# Fitting a nanobody to SecB

How can a binder cover greasy side chains when charges of both signs lie beside them? That is the problem at this site on SecB, a protein-export chaperone from an Alphaproteobacteria bacterium. A helical surface mixes hydrophobic residues with glutamate and arginine, and a neighboring strand offers polar groups.

Target sequence: MPAPAPESGQDENAPRLQILAQYVRDLSFENPGAPNFRLPEGEQPEMKISISVDVRESQGDNKISEVGLKINATLAHKDAKLFIAEMDYTGLVQLENIPEDNKRPILLVEVPRQLFPFARKILHDVTRDGGWPPVLLDPIDFMQLYRAEQEKKAKEQNSQALPDLPNV

Starting nanobody: QVQLVESGGGLVQPGGSLRLSCVASGFTLSNYAMNWFRQAPGKEREFVAGVFAYPEFTYYADSVKGRFTVSRDDAKNTVYLQMNSLKPEDTGVYYCKRLSNPPSNDLWGQGTQVTVSS

Here is the predicted structure of the unmutated complex.
Amino acid sequence: MPAPAPESGQDENAPRLQILAQYVRDLSFENPGAPNFRLPEGEQPEMKISISVDVRESQGDNKISEVGLKINATLAHKDAKLFIAEMDYTGLVQLENIPEDNKRPILLVEVPRQLFPFARKILHDVTRDGGWPPVLLDPIDFMQLYRAEQEKKAKEQNSQALPDLPNV
Amino acid sequence: QVQLVESGGGLVQPGGSLRLSCVASGFTLSNYAMNWFRQAPGKEREFVAGVFAYPEFTYYADSVKGRFTVSRDDAKNTVYLQMNSLKPEDTGVYYCKRLSNPPSNDLWGQGTQVTVSS
Repeated sequence: MPAPAPESGQDENAPRLQILAQYVRDLSFENPGAPNFRLPEGEQPEMKISISVDVRESQGDNKISEVGLKINATLAHKDAKLFIAEMDYTGLVQLENIPEDNKRPILLVEVPRQLFPFARKILHDVTRDGGWPPVLLDPIDFMQLYRAEQEKKAKEQNSQALPDLPNV
Repeated sequence: QVQLVESGGGLVQPGGSLRLSCVASGFTLSNYAMNWFRQAPGKEREFVAGVFAYPEFTYYADSVKGRFTVSRDDAKNTVYLQMNSLKPEDTGVYYCKRLSNPPSNDLWGQGTQVTVSS
């Protein structure tokens, strides 16, 4: 007995997240350390990595959003930058039948979790093609990232709402 | 082979409980939102409960809210539906569904029968 195909009425009531498209929205790579890829023995460069998630409406319909996974990676030695990689890897996302309170956590946690392997590969490949040992990011806890950003916004709101100190 | 296999159905008296399992094979469950649907004889299939992968938000049809609990154990590649305070109206074949991208790749299990009768 084949399972009946879902009727349109059933799916119209069920909650769903769908990634309609994924794409590199922005990618830049600067390689001022080339061709001197070697460092003196016993010296190690410093890697700085920042990751953030941006949500942008792509249409007036509040069902569709762009979710940008932004990754910045800078390799430096002392005060000299060796390479700078900047990326916005974006998913075009549709949410259906999702309660309003759940939309932002899904967009800021679940979507970037799904986008991350692709962004990770792009960074790996561009650093390798830049002549460096490739950078492969460790897994990221996007729930922790989301909570940290919510705490930052709460502090900024409180400072603006109650400015009573001159050192603000 | 990629499949979903439901189990745990059976005959139960009104007020009783059952726990359904949905075991995924051939893919990693942790990447997918999962839904339960049910179908009574002569009726259309209807949404029962769903759970997202991360955050693990859960959603329920009004008819089962407070009585059913959906959960997932990604280490066991399994989704569960705990059904308490069962009613004759809960009778039907219960299916689990993997929500895929695009939706044409959605995956259905073959179902498990739940019968609530005196």

All structures and outcomes here are computed, and none is measured. Numbering is sequential along each chain, rather than by an antibody scheme. Each trial mutates the binder's baseline, the best design so far.

## Phe52→Asp, Ala53→Arg, Ser100→Asp

Do these mutations reduce predicted binding? No, they increase it, and all three enter the baseline. In CDR2, Asp52 gives up phenylalanine's broad packing and sits near the like charge of target Glu110. Arg53, however, forms a salt bridge with that glutamate, which alanine hardly reached, and binder Glu56 pairs with target Arg147. In CDR3, Asp100 keeps the backbone hydrogen bond to target Arg16. The new charge pairs may outweigh the lost packing.

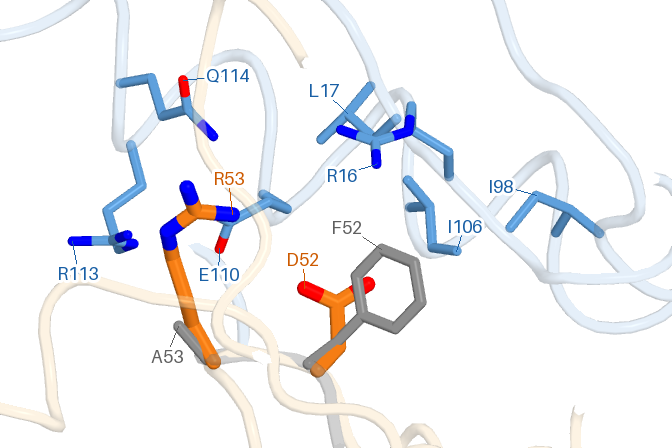
Phe52→Asp and Ala53→Arg near Ile106, Glu110 and Arg113, with old side chains gray, new ones orange and target residues blue. The close-ups each come from a single predicted structure, whose polar contacts are dashed; a bond that most other predictions lack is treated as absent in the text.

## Tyr54→Glu

If the binder carries this CDR2 mutation, does modelled binding get stronger? Yes, and Glu54 joins the baseline. Tyrosine packs against target Val109, Glu110, Arg113 and Met143. Glutamate still touches Val109 and Met143, while adding a backbone hydrogen bond to Glu110 and a salt bridge with Arg113. It seems to suit both the greasy and the charged neighbors.

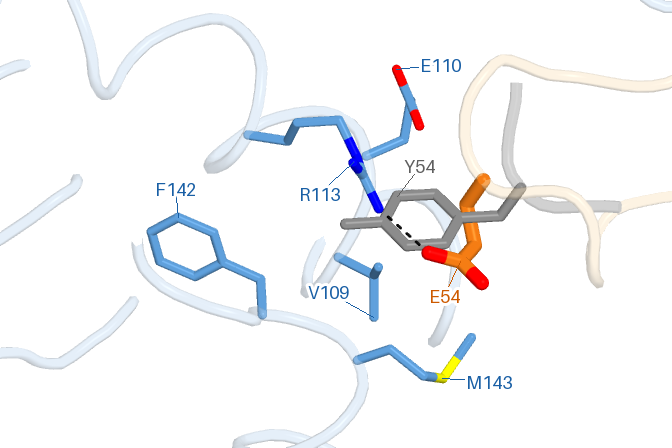
Tyr54→Glu among target Val109, Glu110, Arg113 and Met143.

## Arg53→Leu, Glu56→Phe, Phe57→Leu

What happens to binding with these CDR2 mutations? It is predicted to get much weaker. Uncharged Leu53 and Phe56 cannot keep the salt bridges to target Glu110 and Arg147. Leu57 also loses the ring's contacts with target Pro105, Val109 and Met143. Any of these losses could matter.

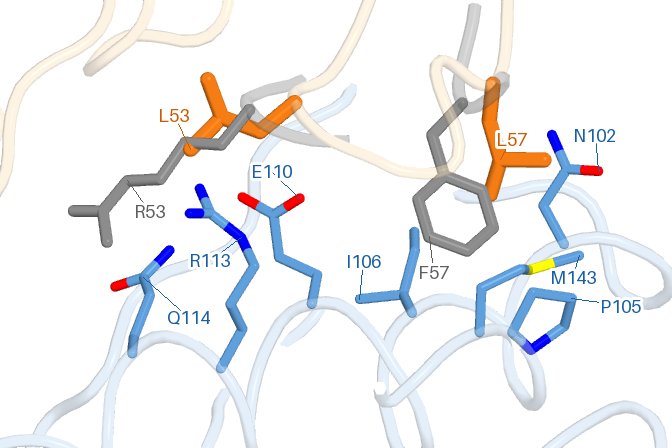
Phe57→Leu and Arg53→Leu near target Pro105, Ile106 and Glu110.

## Glu54→Gln, Leu99→Met, Pro103→Asp

Is this set likely to make the binder stickier? No, the prediction is far less sticky, with a shifted pose. Neutral Gln54 loses the salt bridge to target Arg113 and keeps only its Val109 contact. In CDR3, Met99 merely grazes target Arg16, where leucine packs, and Asp103 loses proline's contact with target Gln18.

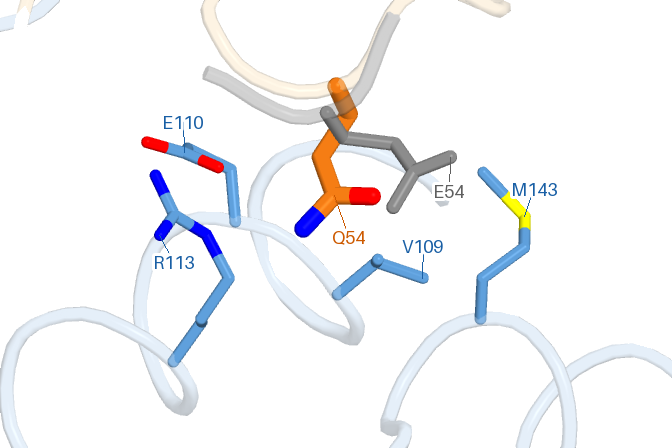
Glu54→Gln beside target Val109, Arg113 and Met143.

## Glu54→Arg, Phe57→Thr, Leu99→Tyr

Do these mutations reduce predicted binding? Yes, sharply. No reliable pose emerges, so the new contacts are unknown. Plausibly, Arg54 repels target Arg113, and small Thr57 cannot cover the helix as phenylalanine does.

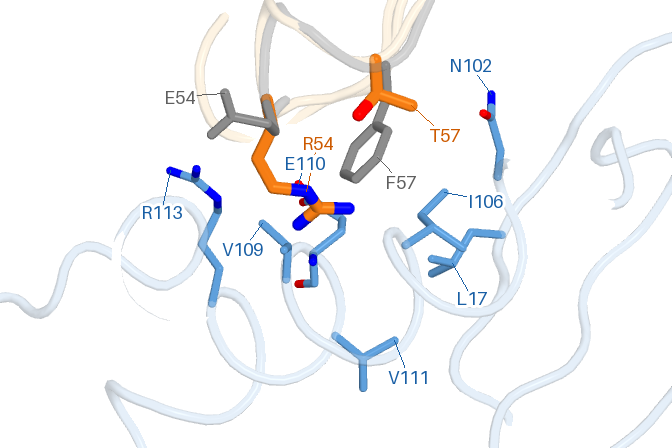
Glu54→Arg and Phe57→Thr, laid onto the earlier pose, near target Ile106, Val109 and Arg113.

## Asp52→Phe, Arg53→Ser, Leu99→Ile

With these mutations, does modelled binding get stronger? Yes, and all three enter the baseline. The pose shifts, and Phe52 packs on target Ile106 and Glu110, removing a like-charge pairing. Ser53 trades arginine's salt bridge for backbone and side-chain hydrogen bonds to target Glu110 and Arg113. A hydroxyl can both donate and accept, which may suit these opposite charges. Ile99 packs on target Arg16 as leucine does, and binder Asp100 gains a backbone hydrogen bond to target Gln18.

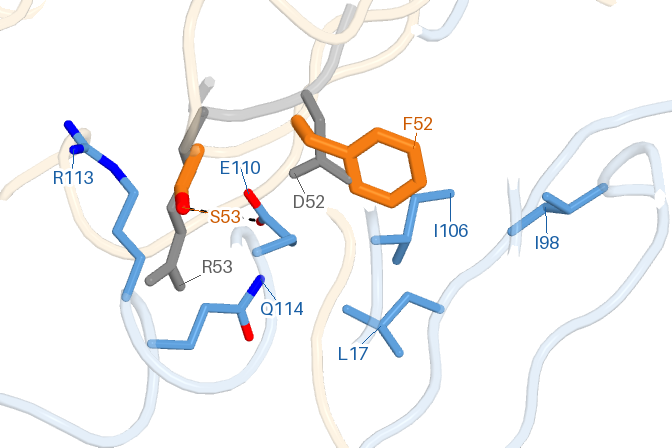
Arg53→Ser and Asp52→Phe beside target Ile106, Glu110 and Arg113.

## Pro103→Thr

What happens with this CDR3 mutation? Predicted binding gets weaker. Proline packs on target Arg16 and Gln18, threonine on Arg16 alone. Binder Asp100 and Asn101 also lose their hydrogen bonds to Gln18, suggesting that the rigid proline holds the loop against the strand.

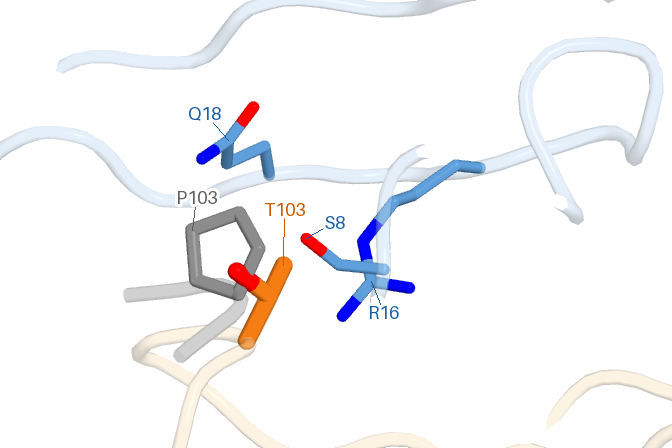
Pro103→Thr beside target Arg16 and Gln18.

## Glu54→Tyr, Pro55→Thr, Phe57→Met

Is this set likely to make the binder stickier? No, it is computed to be far less sticky. Tyr54 touches target Arg113 without a salt bridge, and Met57 covers only target Pro105 and Ile106. Thr55 gains packing on target Val109 and Glu110, but the pose shifts and binder Ser53 loses hydrogen bonds.

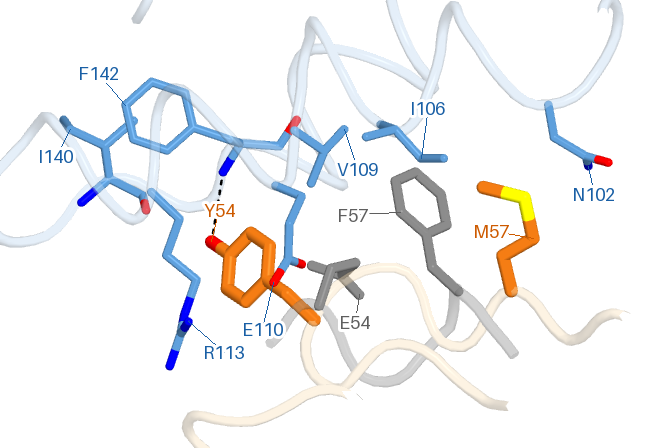
Phe57→Met and Glu54→Tyr near target Ile106, Val109 and Arg113.

## Asn35→His, Ser53→Gly, Tyr59→Phe

Do these mutations reduce predicted binding? No, it holds about level, and the baseline stays. In CDR1, His35 hydrogen-bonds to the backbone of target Pro15, which asparagine only brushes. Phe59 extends its packing from Pro15 to target Pro99, Asn102 and Ile106. Gly53 has no hydroxyl to bond with, and binder Glu54 loses its salt bridge. Gains and losses may cancel.

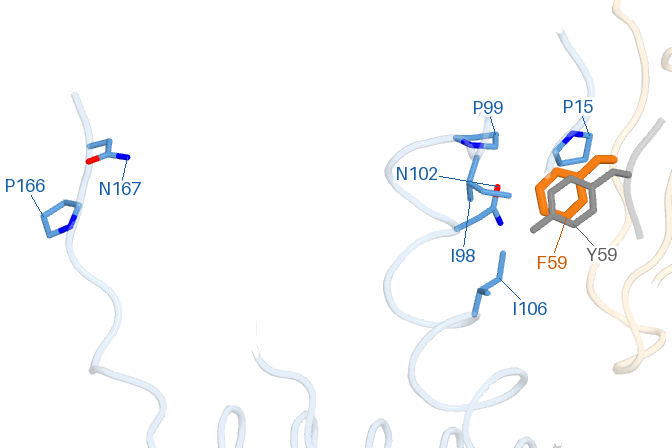
Tyr59→Phe among target Pro15, Pro99, Asn102 and Ile106.

## Asn31→Gly, Glu56→Phe, Pro103→Arg

With these mutations, does modelled binding get stronger? No, it weakens greatly, and the pose moves. Position 31 in CDR1 is marginal before and after. Phe56 loses glutamate's contacts with target Met143 and Arg147. Arg103 forms salt bridges with target Asp11 and Glu96, but puts positive charge beside target Arg16. New salt bridges do not guarantee a better design.

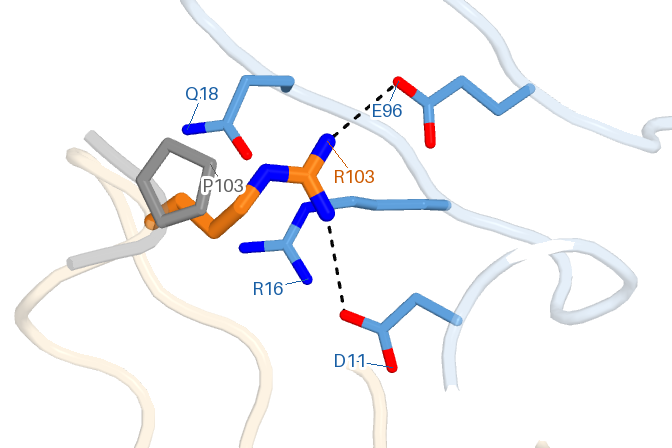
Pro103→Arg near target Asp11, Arg16 and Glu96.

## Thr58→Asn, Pro102→Ala, Asp106→Ser

What happens to binding with this set? It is predicted to get much weaker, with no dependable pose. Binder Thr58 and Pro102 have little contact to lose, whereas Asp106 in CDR3 pairs with target Arg16. Losing that salt bridge is one possible cause, and a looser loop is another.

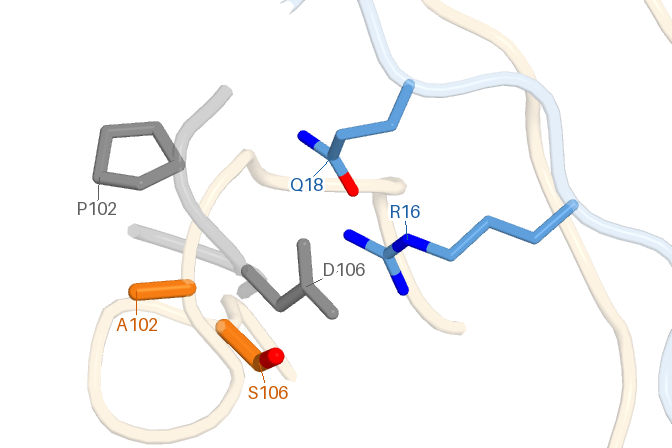
Pro102→Ala and Asp106→Ser, laid onto the earlier pose, near target Arg16 and Gln18.

## Phe57→Trp, Thr58→Ser, Asp100→Asn

Is this set likely to make the binder stickier? No, the prediction is much less sticky. Trp57 keeps most of phenylalanine's contacts, and position 58 still has no steady partner. Asn100 loses the backbone hydrogen bonds to target Arg16 and Gln18, while the pose shifts and binder Ser53 loses bonds too. Added bulk or lost charge could be responsible.

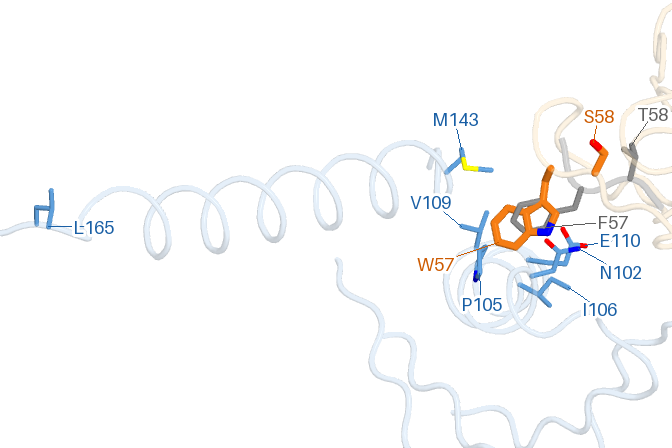
Phe57→Trp and Thr58→Ser near target Pro105, Ile106, Val109 and Met143.

## Ser53→Pro, Glu54→Asp, Pro103→Arg

Do these mutations reduce predicted binding? Yes, greatly. Pro53, lacking both a hydroxyl and a backbone NH, only packs on target Glu110. Asp54 sits near that like charge and no longer pairs with target Arg113, perhaps because it is too short. Arg103 again adds positive charge beside target Arg16.

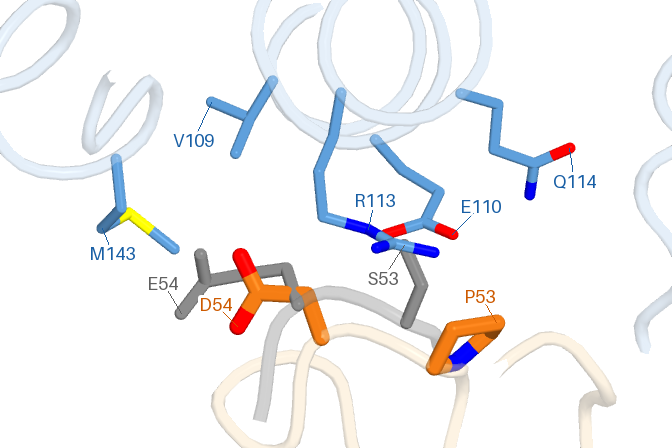
Glu54→Asp and Ser53→Pro beside target Glu110 and Arg113.

## Ser53→Gly, Phe57→Ile, Thr58→Asn

With these mutations, does modelled binding get stronger? No, it weakens sharply. Gly53 keeps only a backbone hydrogen bond to target Glu110, and binder Glu54 loses its salt bridge as the pose shifts. Ile57 retains most ring contacts, and Asn58 grazes target Asn102. Gly53 is tolerated alongside His35 and Phe59, so its cost may depend on its companions.

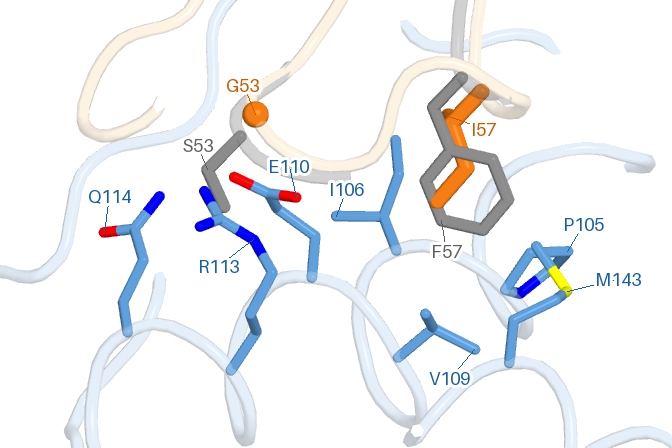
Phe57→Ile and Ser53→Gly near target Ile106, Val109, Glu110 and Arg113.

## Phe52→Leu

What happens with this mutation? Predicted binding is roughly unchanged, and the baseline keeps phenylalanine. Both side chains pack on target Ile106 and Glu110, so an aromatic ring seems unnecessary here.

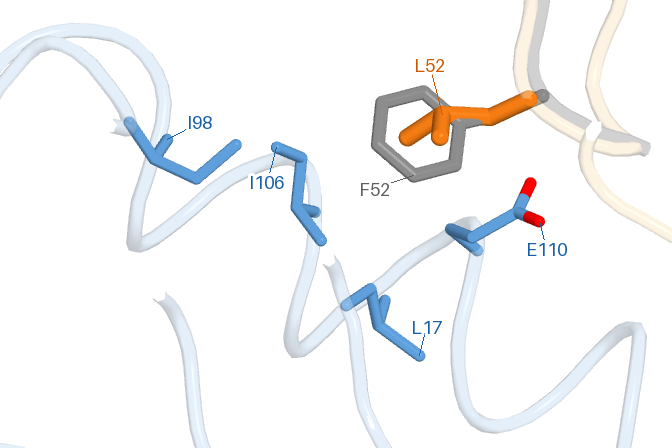
Phe52→Leu beside target Ile106 and Glu110.

## Phe52→Arg

Is this mutation likely to make the binder stickier? No, it is computed to be far less sticky. Arg52 gains a salt bridge with target Glu110 but leaves target Ile106, and binder Ser53 loses hydrogen bonds to Glu110 and Arg113 on the target. The long side chain may compete with serine for the glutamate.

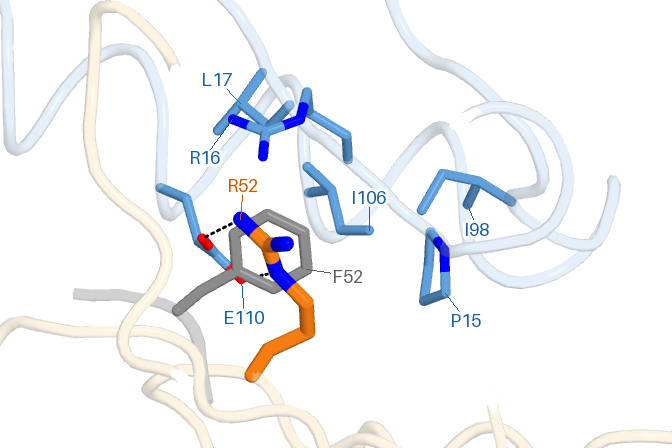
Phe52→Arg near target Ile106 and Glu110.

## Ser53→Tyr, Glu54→Asn, Pro102→Leu

Do these mutations reduce predicted binding? Yes, they do. Tyr53 replaces serine's hydrogen bonds with packing along the helix and a bond to target Gln114. Asn54 keeps its backbone bond to target Glu110 but loses glutamate's salt bridge and packing. Leu102, like proline, scarcely reaches target Gln18.

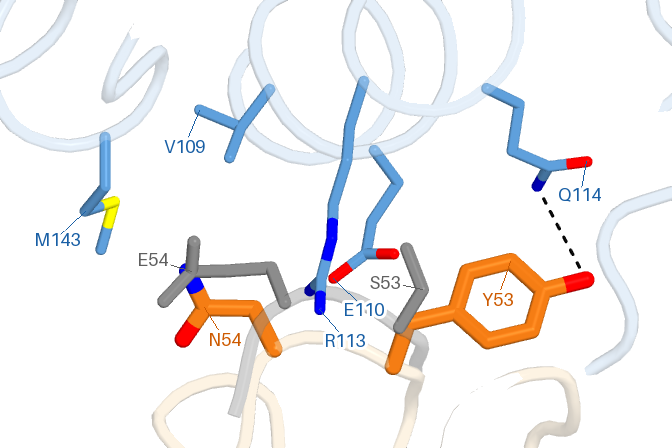
Ser53→Tyr and Glu54→Asn near target Glu110, Arg113 and Gln114.

## What SecB wants from a binder

The best design comes from the sixth trial and carries Ala53→Ser, Tyr54→Glu, Leu99→Ile and Ser100→Asp. Its predicted binding is far better than the starting nanobody's, and its interface is modelled with confidence.

Final nanobody: QVQLVESGGGLVQPGGSLRLSCVASGFTLSNYAMNWFRQAPGKEREFVAGVFSEPEFTYYADSVKGRFTVSRDDAKNTVYLQMNSLKPEDTGVYYCKRIDNPPSNDLWGQGTQVTVSS

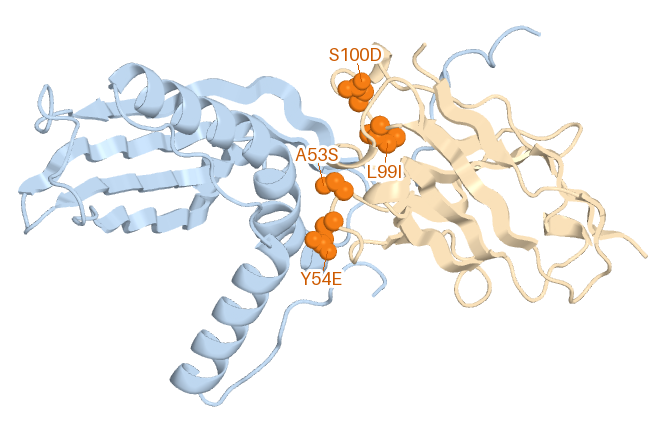
The final complex, with the target pale blue, the binder pale orange and side chains that differ from the start as orange spheres.

In CDR2, the predictions favor hydrophobic Phe or Leu at 52 against target Ile106, and small, polar Ser at 53 for target Glu110 and Arg113. Glutamate at 54 and 56 pairs with target Arg113 and Arg147, while Phe57 covers target Pro105, Ile106, Val109 and Met143. In CDR3, they favor aliphatic Ile99, acidic Asp100 and Asp106, polar Asn101 and rigid Pro103 along the target strand from Arg16 to Ile19.

Single mutations support Glu54, Pro103 and a hydrophobic residue at 52, while the other preferences rest on combined mutations or modelled contacts. The predictions argue against arginine at 52, and every trial that replaces Glu54, Glu56, Phe57 or Pro103 fares worse. Avoid placing positive charge beside the target's arginines, or gaining one salt bridge at the expense of neighboring packing and hydrogen bonds.